A binder to this site on the hemerythrin-like domain-containing protein from Alphaproteobacteria has to cover a chemically mixed, largely helical surface. Leucine, valine and alanine side chains, which favor burial, lie among carboxylates and amides, which are costly to remove from water without a polar partner. The starting design is an 81-residue minibinder that presents a helix and several strands to this surface. All structures and outcomes here are computed, with each mutation's effect deduced from a modelled interface rather than measured.

Target sequence: MPLMQWDAALDIGVEAMNEDHREILDVMNQIHDAHGRGQSGAVINLLVANLAEVCSAHFADEEAYMARIGYPGLASHKIIHQHLLGEYAKHAEAIKANGGRANDEFFGFLRRWLVAHIKGIDAKYGAHAKGAKLRA

Starting binder sequence: MSLSEKFSKEFRKYLEKLLEEVLGDLEVEIRKIRDFWVVFIKEKDKKIPDTAVILPKKPHYFKILAENVTEEEAEEIVEKQ

Predicted complex (target, then binder):
């Protein structure tokens, strides 16, 4: 069973960013599936590190995109991204200290983390991007 | 250098970085077979290494296709792709 499936409600209207979000979801599901199979702590830690890098790269791409379209909320969005990465890093360190064992708290965090990021924050710059294109 | 060679070189650097960060002093062997990477992770007291069959998607993103398989099983998985 996947942790979470892509849903049309997650579509923010910017396909490059939607694709990044699907990649993040894929790595989350890989961690969840590996955990459910009882995979080694080494493999779990590798996947957890991979997710951190995928998210960090996505946030950088997203911030560059927001700058290109003149999104006025860029500065606030950067602060939120730094907070989200910090919260993830705390979970990643706890997992590493626990022999590479994830738990239900981590997976609950991942679901809330992704949904809050996409629906609560990213949809706003997607709407701005549509307005910018119409003015051209 | 071709785009395929540049991608493979960049991905190997990424994979080595991650393995060093999370595995530290564990013994690791990385083998490239066609477009796939097989990682063998051996702790000093283990006779059989943990394995991961990895498909790179981007220089900094990959999928793990199989874990905890024998070397023979890893090669079969790669050949079936």
């Amino acid at each position: 069973m996947p942790l979470m499936q892509w849903d049309a409600a997650l579509d923010i209207g910017v396909e490059a960013m939607n694709e990044d979000h699907r990649e993040i979801l894929d790595v989350m599901n890989q961690i969840h599936d590996a955990h459910g199979r009882g995979q080694s702590g080494a493999v779990i830690n590798l996947l957890v590190a991979n997710l951190a890098e995928v998210c960090s790269a996505h946030f950088a791409d997203e911030e560059a995109y927001m700058a290109r379209i003149g999104y006025p909320g860029l500065a606030s969005h950067k602060i939120i991204h730094q907070h989200l990465l910090g919260e993830y890093a705390k979970h990643a360190e706890a997992i590493k200290a626990n022999g590479g064992r994830a738990n239900d708290e981590f997976f609950g965090f991942l679901r809330r983390w992704l949904v809050a990021h996409i629906k609560g924050i990213d949809a706003k710059y997607g709407a701005h991007a549509k307005g910018a294109k119409l003015r051209a | 250098m071709s785009l395929s060679e540049k991608f493979s070189k960049e991905f190997r650097k990424y994979l080595e970085k991650l393995l060093e960060e999370v595995l530290g002093d564990l013994e690791v062997e990385i083998r490239k077979i066609r477009d796939f990477w097989v990682v063998f992770i051996k702790e000093k007291d283990k006779k059989i290494p943990d394995t991961a069959v990895i498909l790179p998607k981007k220089p900094h993103y990959f999928k793990i296709l199989a874990e905890n398989v024998t070397e023979e099983e890893a090669e079969e998985i790669v050949e079936k792709q």

Each mutant is built on, and compared with, the baseline, meaning the best design up to that point. Mutations are always in the binder.

## Mutant 1: positions 17, 58 and 62

Lys17→Arg + Lys58→His + Phe62→Leu alters the lysines that form salt bridges with target Glu53 and Glu23, respectively, and a ring lying against target Leu46 and Asn50. The combination is predicted to weaken binding and is set aside. No reliable binding geometry emerges, and the loss cannot be assigned to one mutation.

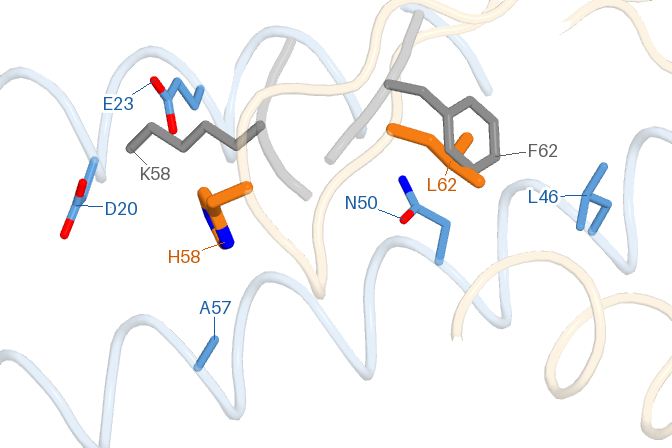
Phe62→Leu and Lys58→His near target Asp20, Glu23, Leu46, Asn50 and Ala57, with old side chains gray, new ones orange and target residues blue. In every panel, a dashed line is a polar contact in that particular model; a bond that most other predictions lack is treated as absent in the text.

## Mutant 2: position 62

Phe62→Lys changes only the strand residue that rests on target Leu46 and Asn50 and hydrogen-bonds to the latter through its backbone. It is predicted to be severely damaging, so phenylalanine stays. The binder's placement becomes uncertain, plausibly because a flexible, charged chain cannot replace a broad nonpolar ring against leucine.

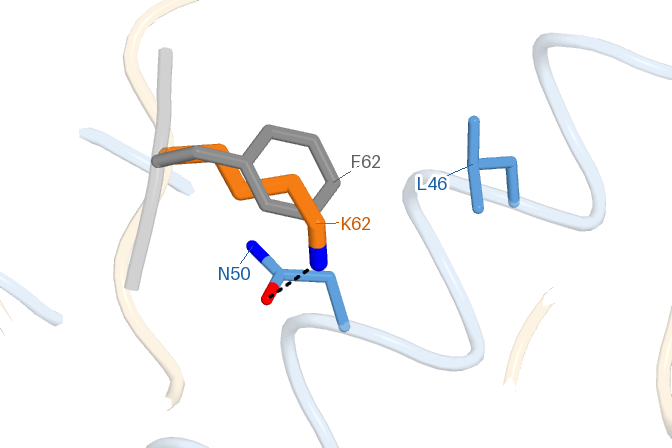
Phe62→Lys beside target Leu46 and Asn50.

## Mutant 3: position 50

Asp50→Glu lengthens a strand residue that touches Ser40 in a target loop. The mutation is predicted to be advantageous and enters the baseline. Glu50 hydrogen-bonds to the backbone of target Ala42, although binder Glu67 loses its hydrogen bond to target Gln39. The extra methylene probably lets the carboxylate reach a backbone amide that aspartate cannot.

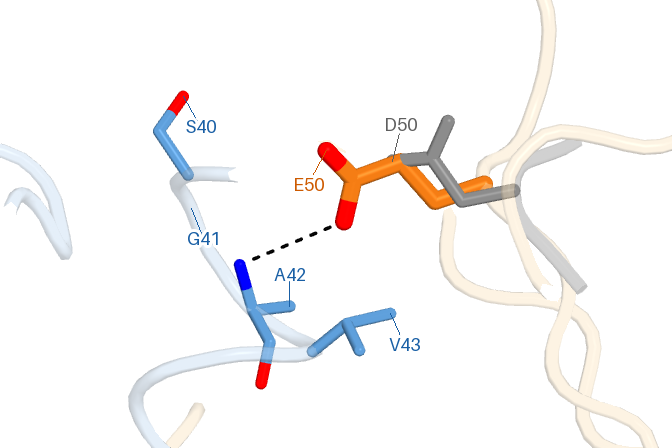
Asp50→Glu with target Ser40, Gly41, Ala42 and Val43.

## Mutant 4: positions 23, 60 and 61

In Leu23→Met + His60→Asn + Tyr61→Asp, the original leucine contacts target Ala42 and the histidine grazes target Asn50 and Val54. The tyrosine covers target Glu23, Val27 and Val54 and hydrogen-bonds to Asp26. Binding is predicted to weaken sharply, and the mutant is discarded. No dependable complex is modelled. Exchanging a ring for a carboxylate near two target acids is a likely cause, though it is not tested alone.

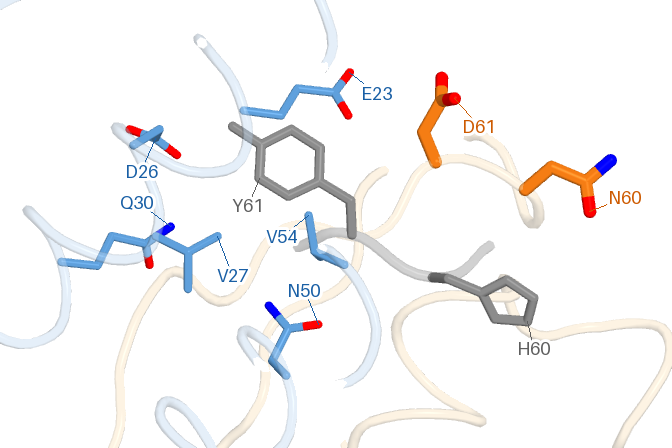
Tyr61→Asp and His60→Asn, laid onto the earlier design's pose, near target Glu23, Asp26, Val27, Gln30, Asn50 and Val54.

## Mutant 5: position 58

Lys58→His, now on its own, replaces the strand lysine that lies along target Glu23 and pairs with its charge. The change is predicted to be highly damaging and is not kept. His58 still touches Glu23 and hydrogen-bonds to it, but the salt bridge is gone. A shorter, mostly neutral side chain appears to be a poor substitute on this acidic patch.

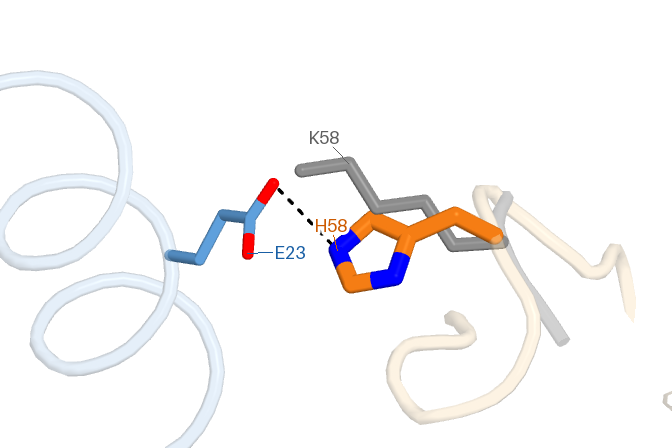
Lys58→His next to target Glu23.

## Mutant 6: position 18

Leu18→Trp enlarges a helix residue seated against target Leu46, Ala49 and Asn50. Weaker binding is predicted, and leucine remains. The indole keeps those neighbors and reaches target Glu53, while binder Lys17 loses its salt bridge to that residue. The ring may crowd the ion pair, at a cost that new contacts between binder Glu50 and target Val43 do not repay.

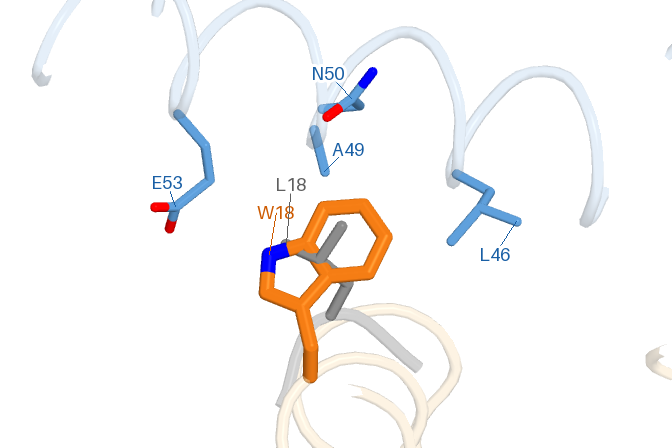
Leu18→Trp among target Leu46, Ala49, Asn50 and Glu53.

## Mutant 7: positions 41, 58 and 67

Ile41→Val + Lys58→Arg + Glu67→Lys changes an isoleucine touching target Ala42, the lysine paired with target Glu23, and a glutamate that bridges to target Arg37 while contacting Gln39 and Val43. Together they are predicted to weaken binding greatly, and none is retained. Arg58 pairs with target Asp20 as well as Glu23, but Val41 falls out of steady contact and Lys67 forfeits the salt bridge. Lost packing and a positive charge near target Arg37 could both contribute.

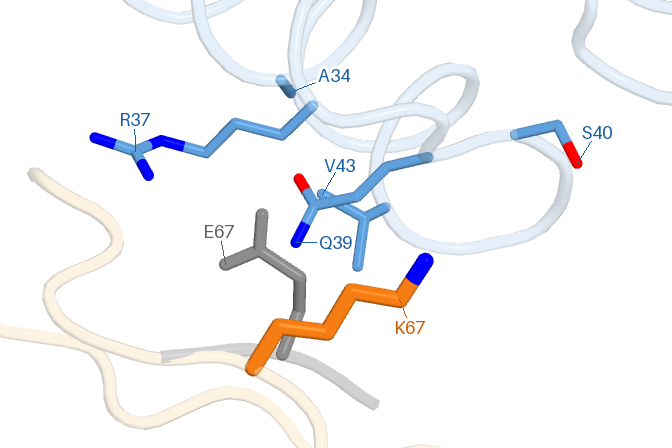
Glu67→Lys with target Ala34, Arg37, Gln39, Ser40 and Val43.

## Mutant 8: positions 15, 58 and 62

Leu15→Asp + Lys58→Arg + Phe62→Gln involves a helix leucine that brushes target Leu46, the partner of target Glu23, and the ring over target Leu46 and Asn50. This set is predicted to be very damaging, leaving the baseline unchanged. The model finds no convincing arrangement. Polar replacements around Leu46 may be responsible, in keeping with Phe62→Lys, but the individual effects are unresolved.

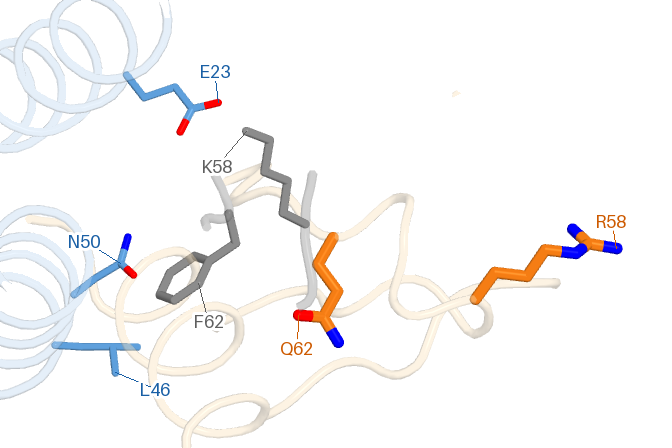
Phe62→Gln and Lys58→Arg, laid onto the earlier design's pose, near target Glu23, Leu46 and Asn50.

## Mutant 9: position 64

Ile64→Val trims a strand residue that contacts target Leu47 and makes a backbone hydrogen bond to target Gln30. It is predicted to be tolerated, with no gain, so isoleucine stays. Both interactions persist, suggesting that the smaller branched side chain suffices.

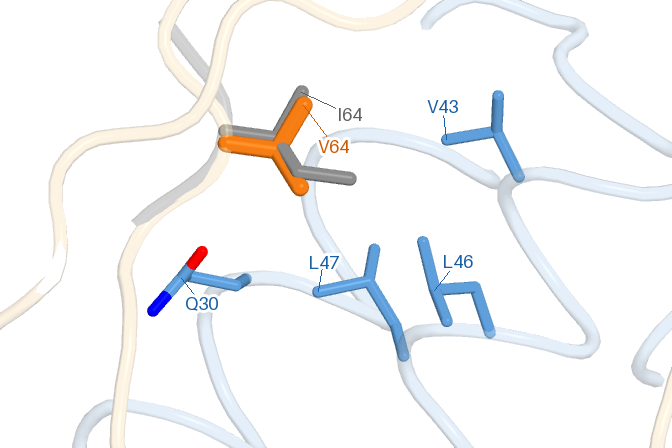
Ile64→Val near target Gln30, Val43, Leu46 and Leu47.

## Mutant 10: position 22

Val22→Ser puts a hydroxyl on a helix residue that leans against target Asn45. Predicted binding is essentially unchanged, and the baseline stands. Ser22 keeps the contact, while binder Glu50 adds interactions with target Ala42 and Val43. Facing a polar amide, this position seems not to require a hydrophobic group.

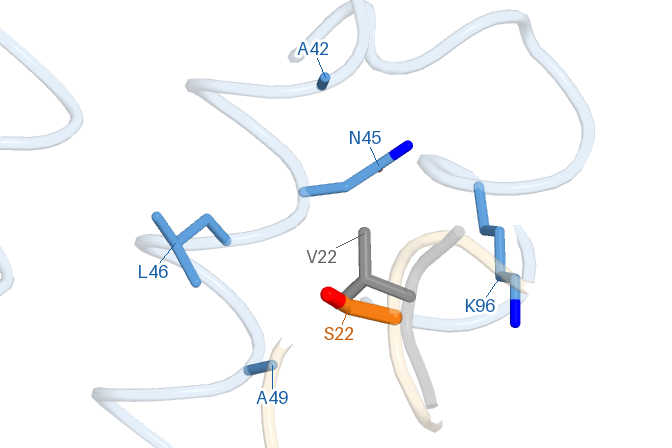
Val22→Ser with target Ala42, Asn45, Leu46, Ala49 and Lys96.

## Mutant 11: position 52

Ala52→Arg places a long cation on a strand where alanine only skims target Val43. The substitution is predicted to be damaging and is dropped. Arg52 finds no lasting partner on the target. Despite some new contacts elsewhere, binder Ile41 leaves target Ala42 and binder Glu67 loses its salt bridge to target Arg37, so the harm may come indirectly, through a shifted fit.

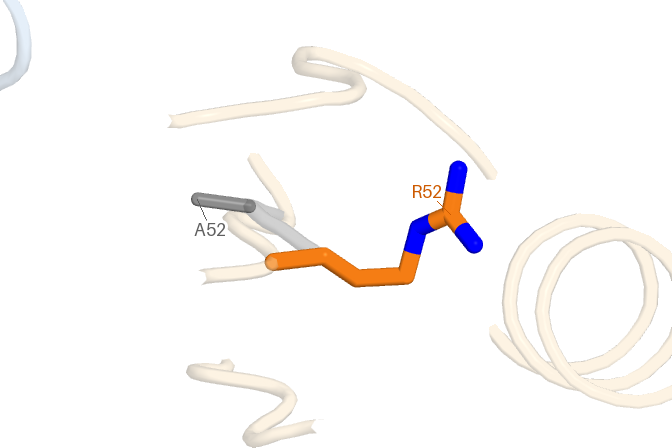
Ala52→Arg, with the old binder laid onto the new pose and no target residue close enough to draw.

## Mutant 12: position 67

Glu67→Tyr removes the carboxylate paired with target Arg37, from a strand residue that also touches target Gln39 and Val43. This mutation is predicted to strengthen binding and joins Asp50→Glu in the baseline. Tyr67 lies against target Ala34, Arg37, Gln39 and Val43. Broad ring packing is apparently worth more here than a salt bridge that probably has to compete with water.

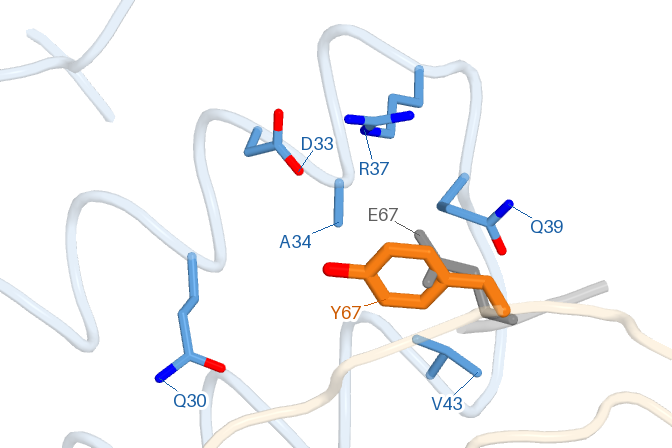
Glu67→Tyr near target Gln30, Asp33, Ala34, Arg37, Gln39 and Val43.

## Mutant 13: position 14

Tyr14→Glu replaces a helix ring that hydrogen-bonds to target Asn50 and rests on Glu53. It is predicted to be tolerated but offers no advantage and is not adopted. Glu14 makes no sustained target contact, and binder Lys17, Glu21 and Glu43 lose polar links. New bonds from binder Lys58 to target Asp20 and from the binder His60 backbone to target Asn50 may compensate.

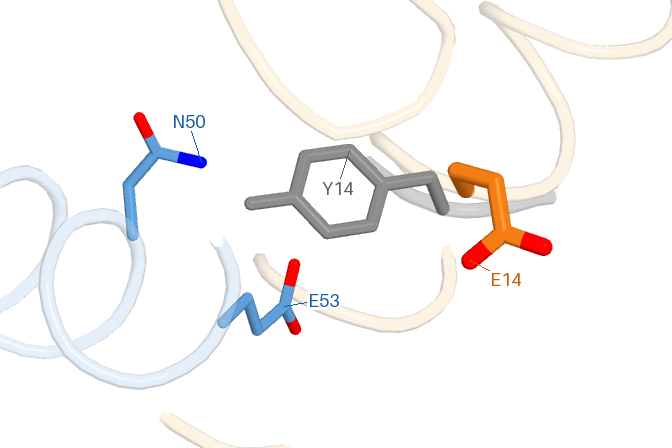
Tyr14→Glu beside target Asn50 and Glu53.

## Mutant 14: positions 14, 43 and 61

Tyr14→His + Glu43→Thr + Tyr61→His alters the ring at target Asn50 and Glu53, a loop glutamate bonded to the backbone of target Ala42, and the ring spanning target Glu23, Asp26, Val27 and Val54. The prediction is for weaker binding, so the baseline holds. His14 preserves the tyrosine's contacts, Thr43 disengages, and His61 loses Val27 and the hydrogen bond to Asp26. Because the previous mutant sheds the contacts of binder positions 14 and 43 without net cost, position 61 is the likeliest source, though unconfirmed.

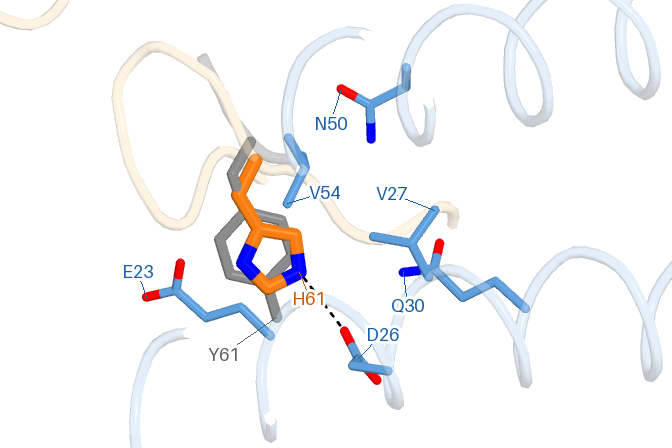
Tyr61→His with target Glu23, Asp26, Val27, Gln30, Asn50 and Val54.

## Mutant 15: positions 15, 18 and 62

Leu15→Phe + Leu18→Arg + Phe62→Thr changes residues that all meet target Leu46, the first only lightly. Leu18 and Phe62 also touch target Asn50, and Leu18 reaches Ala49. A large loss of binding is predicted, and the mutant is rejected. Phe15 has no stable contact, Arg18 merely grazes target Ala49 and Glu53, and Thr62 hydrogen-bonds to Asn50 but leaves Leu46. Binder Leu19 also withdraws from Leu46, so the collective loss of nonpolar cover is a reasonable explanation.

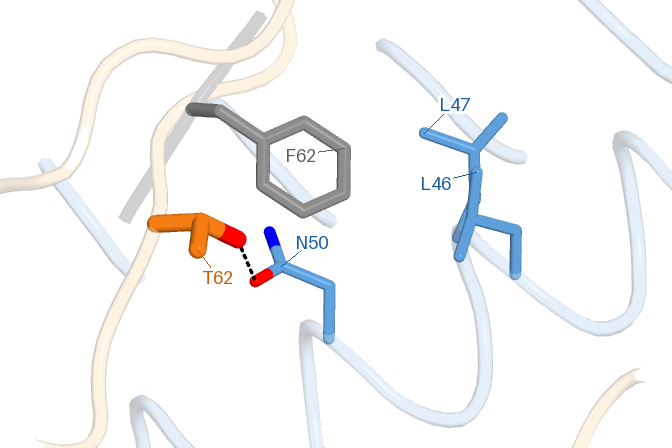
Phe62→Thr near target Leu46, Leu47 and Asn50.

## Mutant 16: positions 23, 26 and 60

Leu23→Lys + Leu26→Tyr + His60→Tyr replaces a helix leucine on target Ala42, a loop leucine without steady target contact, and a loop histidine just within reach of target Asn50 and Val54. The combination is predicted to be advantageous and becomes the baseline. Lys23 gives up Ala42, Tyr26 takes it over, and Tyr60 settles on target Ala57. Binder Glu50 shifts its hydrogen bonding to target Ser40, while binder Glu21 and Glu43 lose their hydrogen bonds. Rings covering exposed alanines may explain the gain, but no single mutation can be credited.

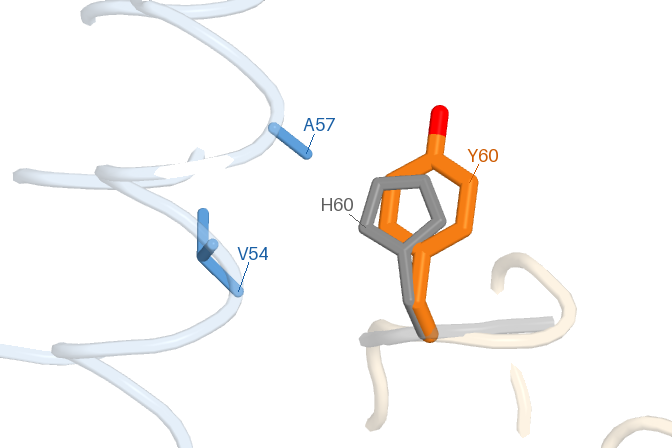
His60→Tyr beside target Val54 and Ala57.

## The resulting design and the target's preferences

The best design overall carries Leu23→Lys + Leu26→Tyr + Asp50→Glu + His60→Tyr + Glu67→Tyr. It is predicted to bind much more strongly than the starting design, with a confidently modelled interface.

Final binder sequence: MSLSEKFSKEFRKYLEKLLEEVKGDYEVEIRKIRDFWVVFIKEKDKKIPETAVILPKKPYYFKILAYNVTEEEAEEIVEKQ

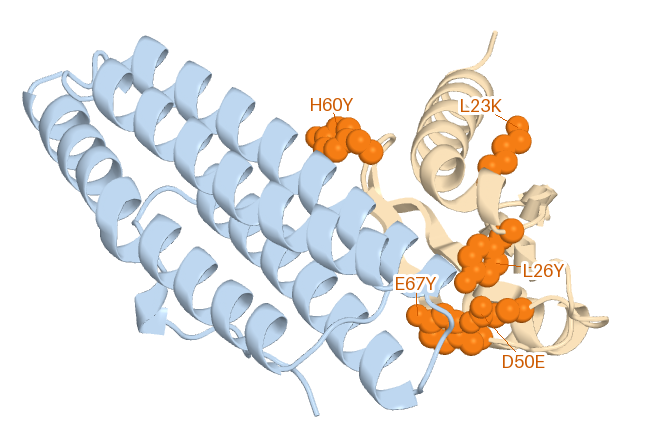
The final complex, with the target pale blue, the binder pale orange and side chains that differ from the start as orange spheres.

The predictions favor a nonpolar center over target Leu46 and Leu47, supplied by binder Phe62, Leu18, Leu19 and either isoleucine or valine at position 64. On the acidic flank they favor a long cation, binder Lys58, against target Glu23, and with less direct evidence Tyr61 over target Val27 and Asp26. Around the target's Gln39–Ser40 loop they favor an aromatic ring at binder position 67 and the reach of glutamate at position 50. Tyrosines at binder positions 26 and 60 are supported only as a set with Lys23, while positions 14 and 22 appear more permissive.

The predictions argue against lysine at binder position 62, histidine at 58, and bulky replacements such as tryptophan at 18 or arginine at 52. Combinations that put polar groups in place of the hydrophobic cover on target Leu46, or remove the tyrosine at binder position 61, are also best avoided.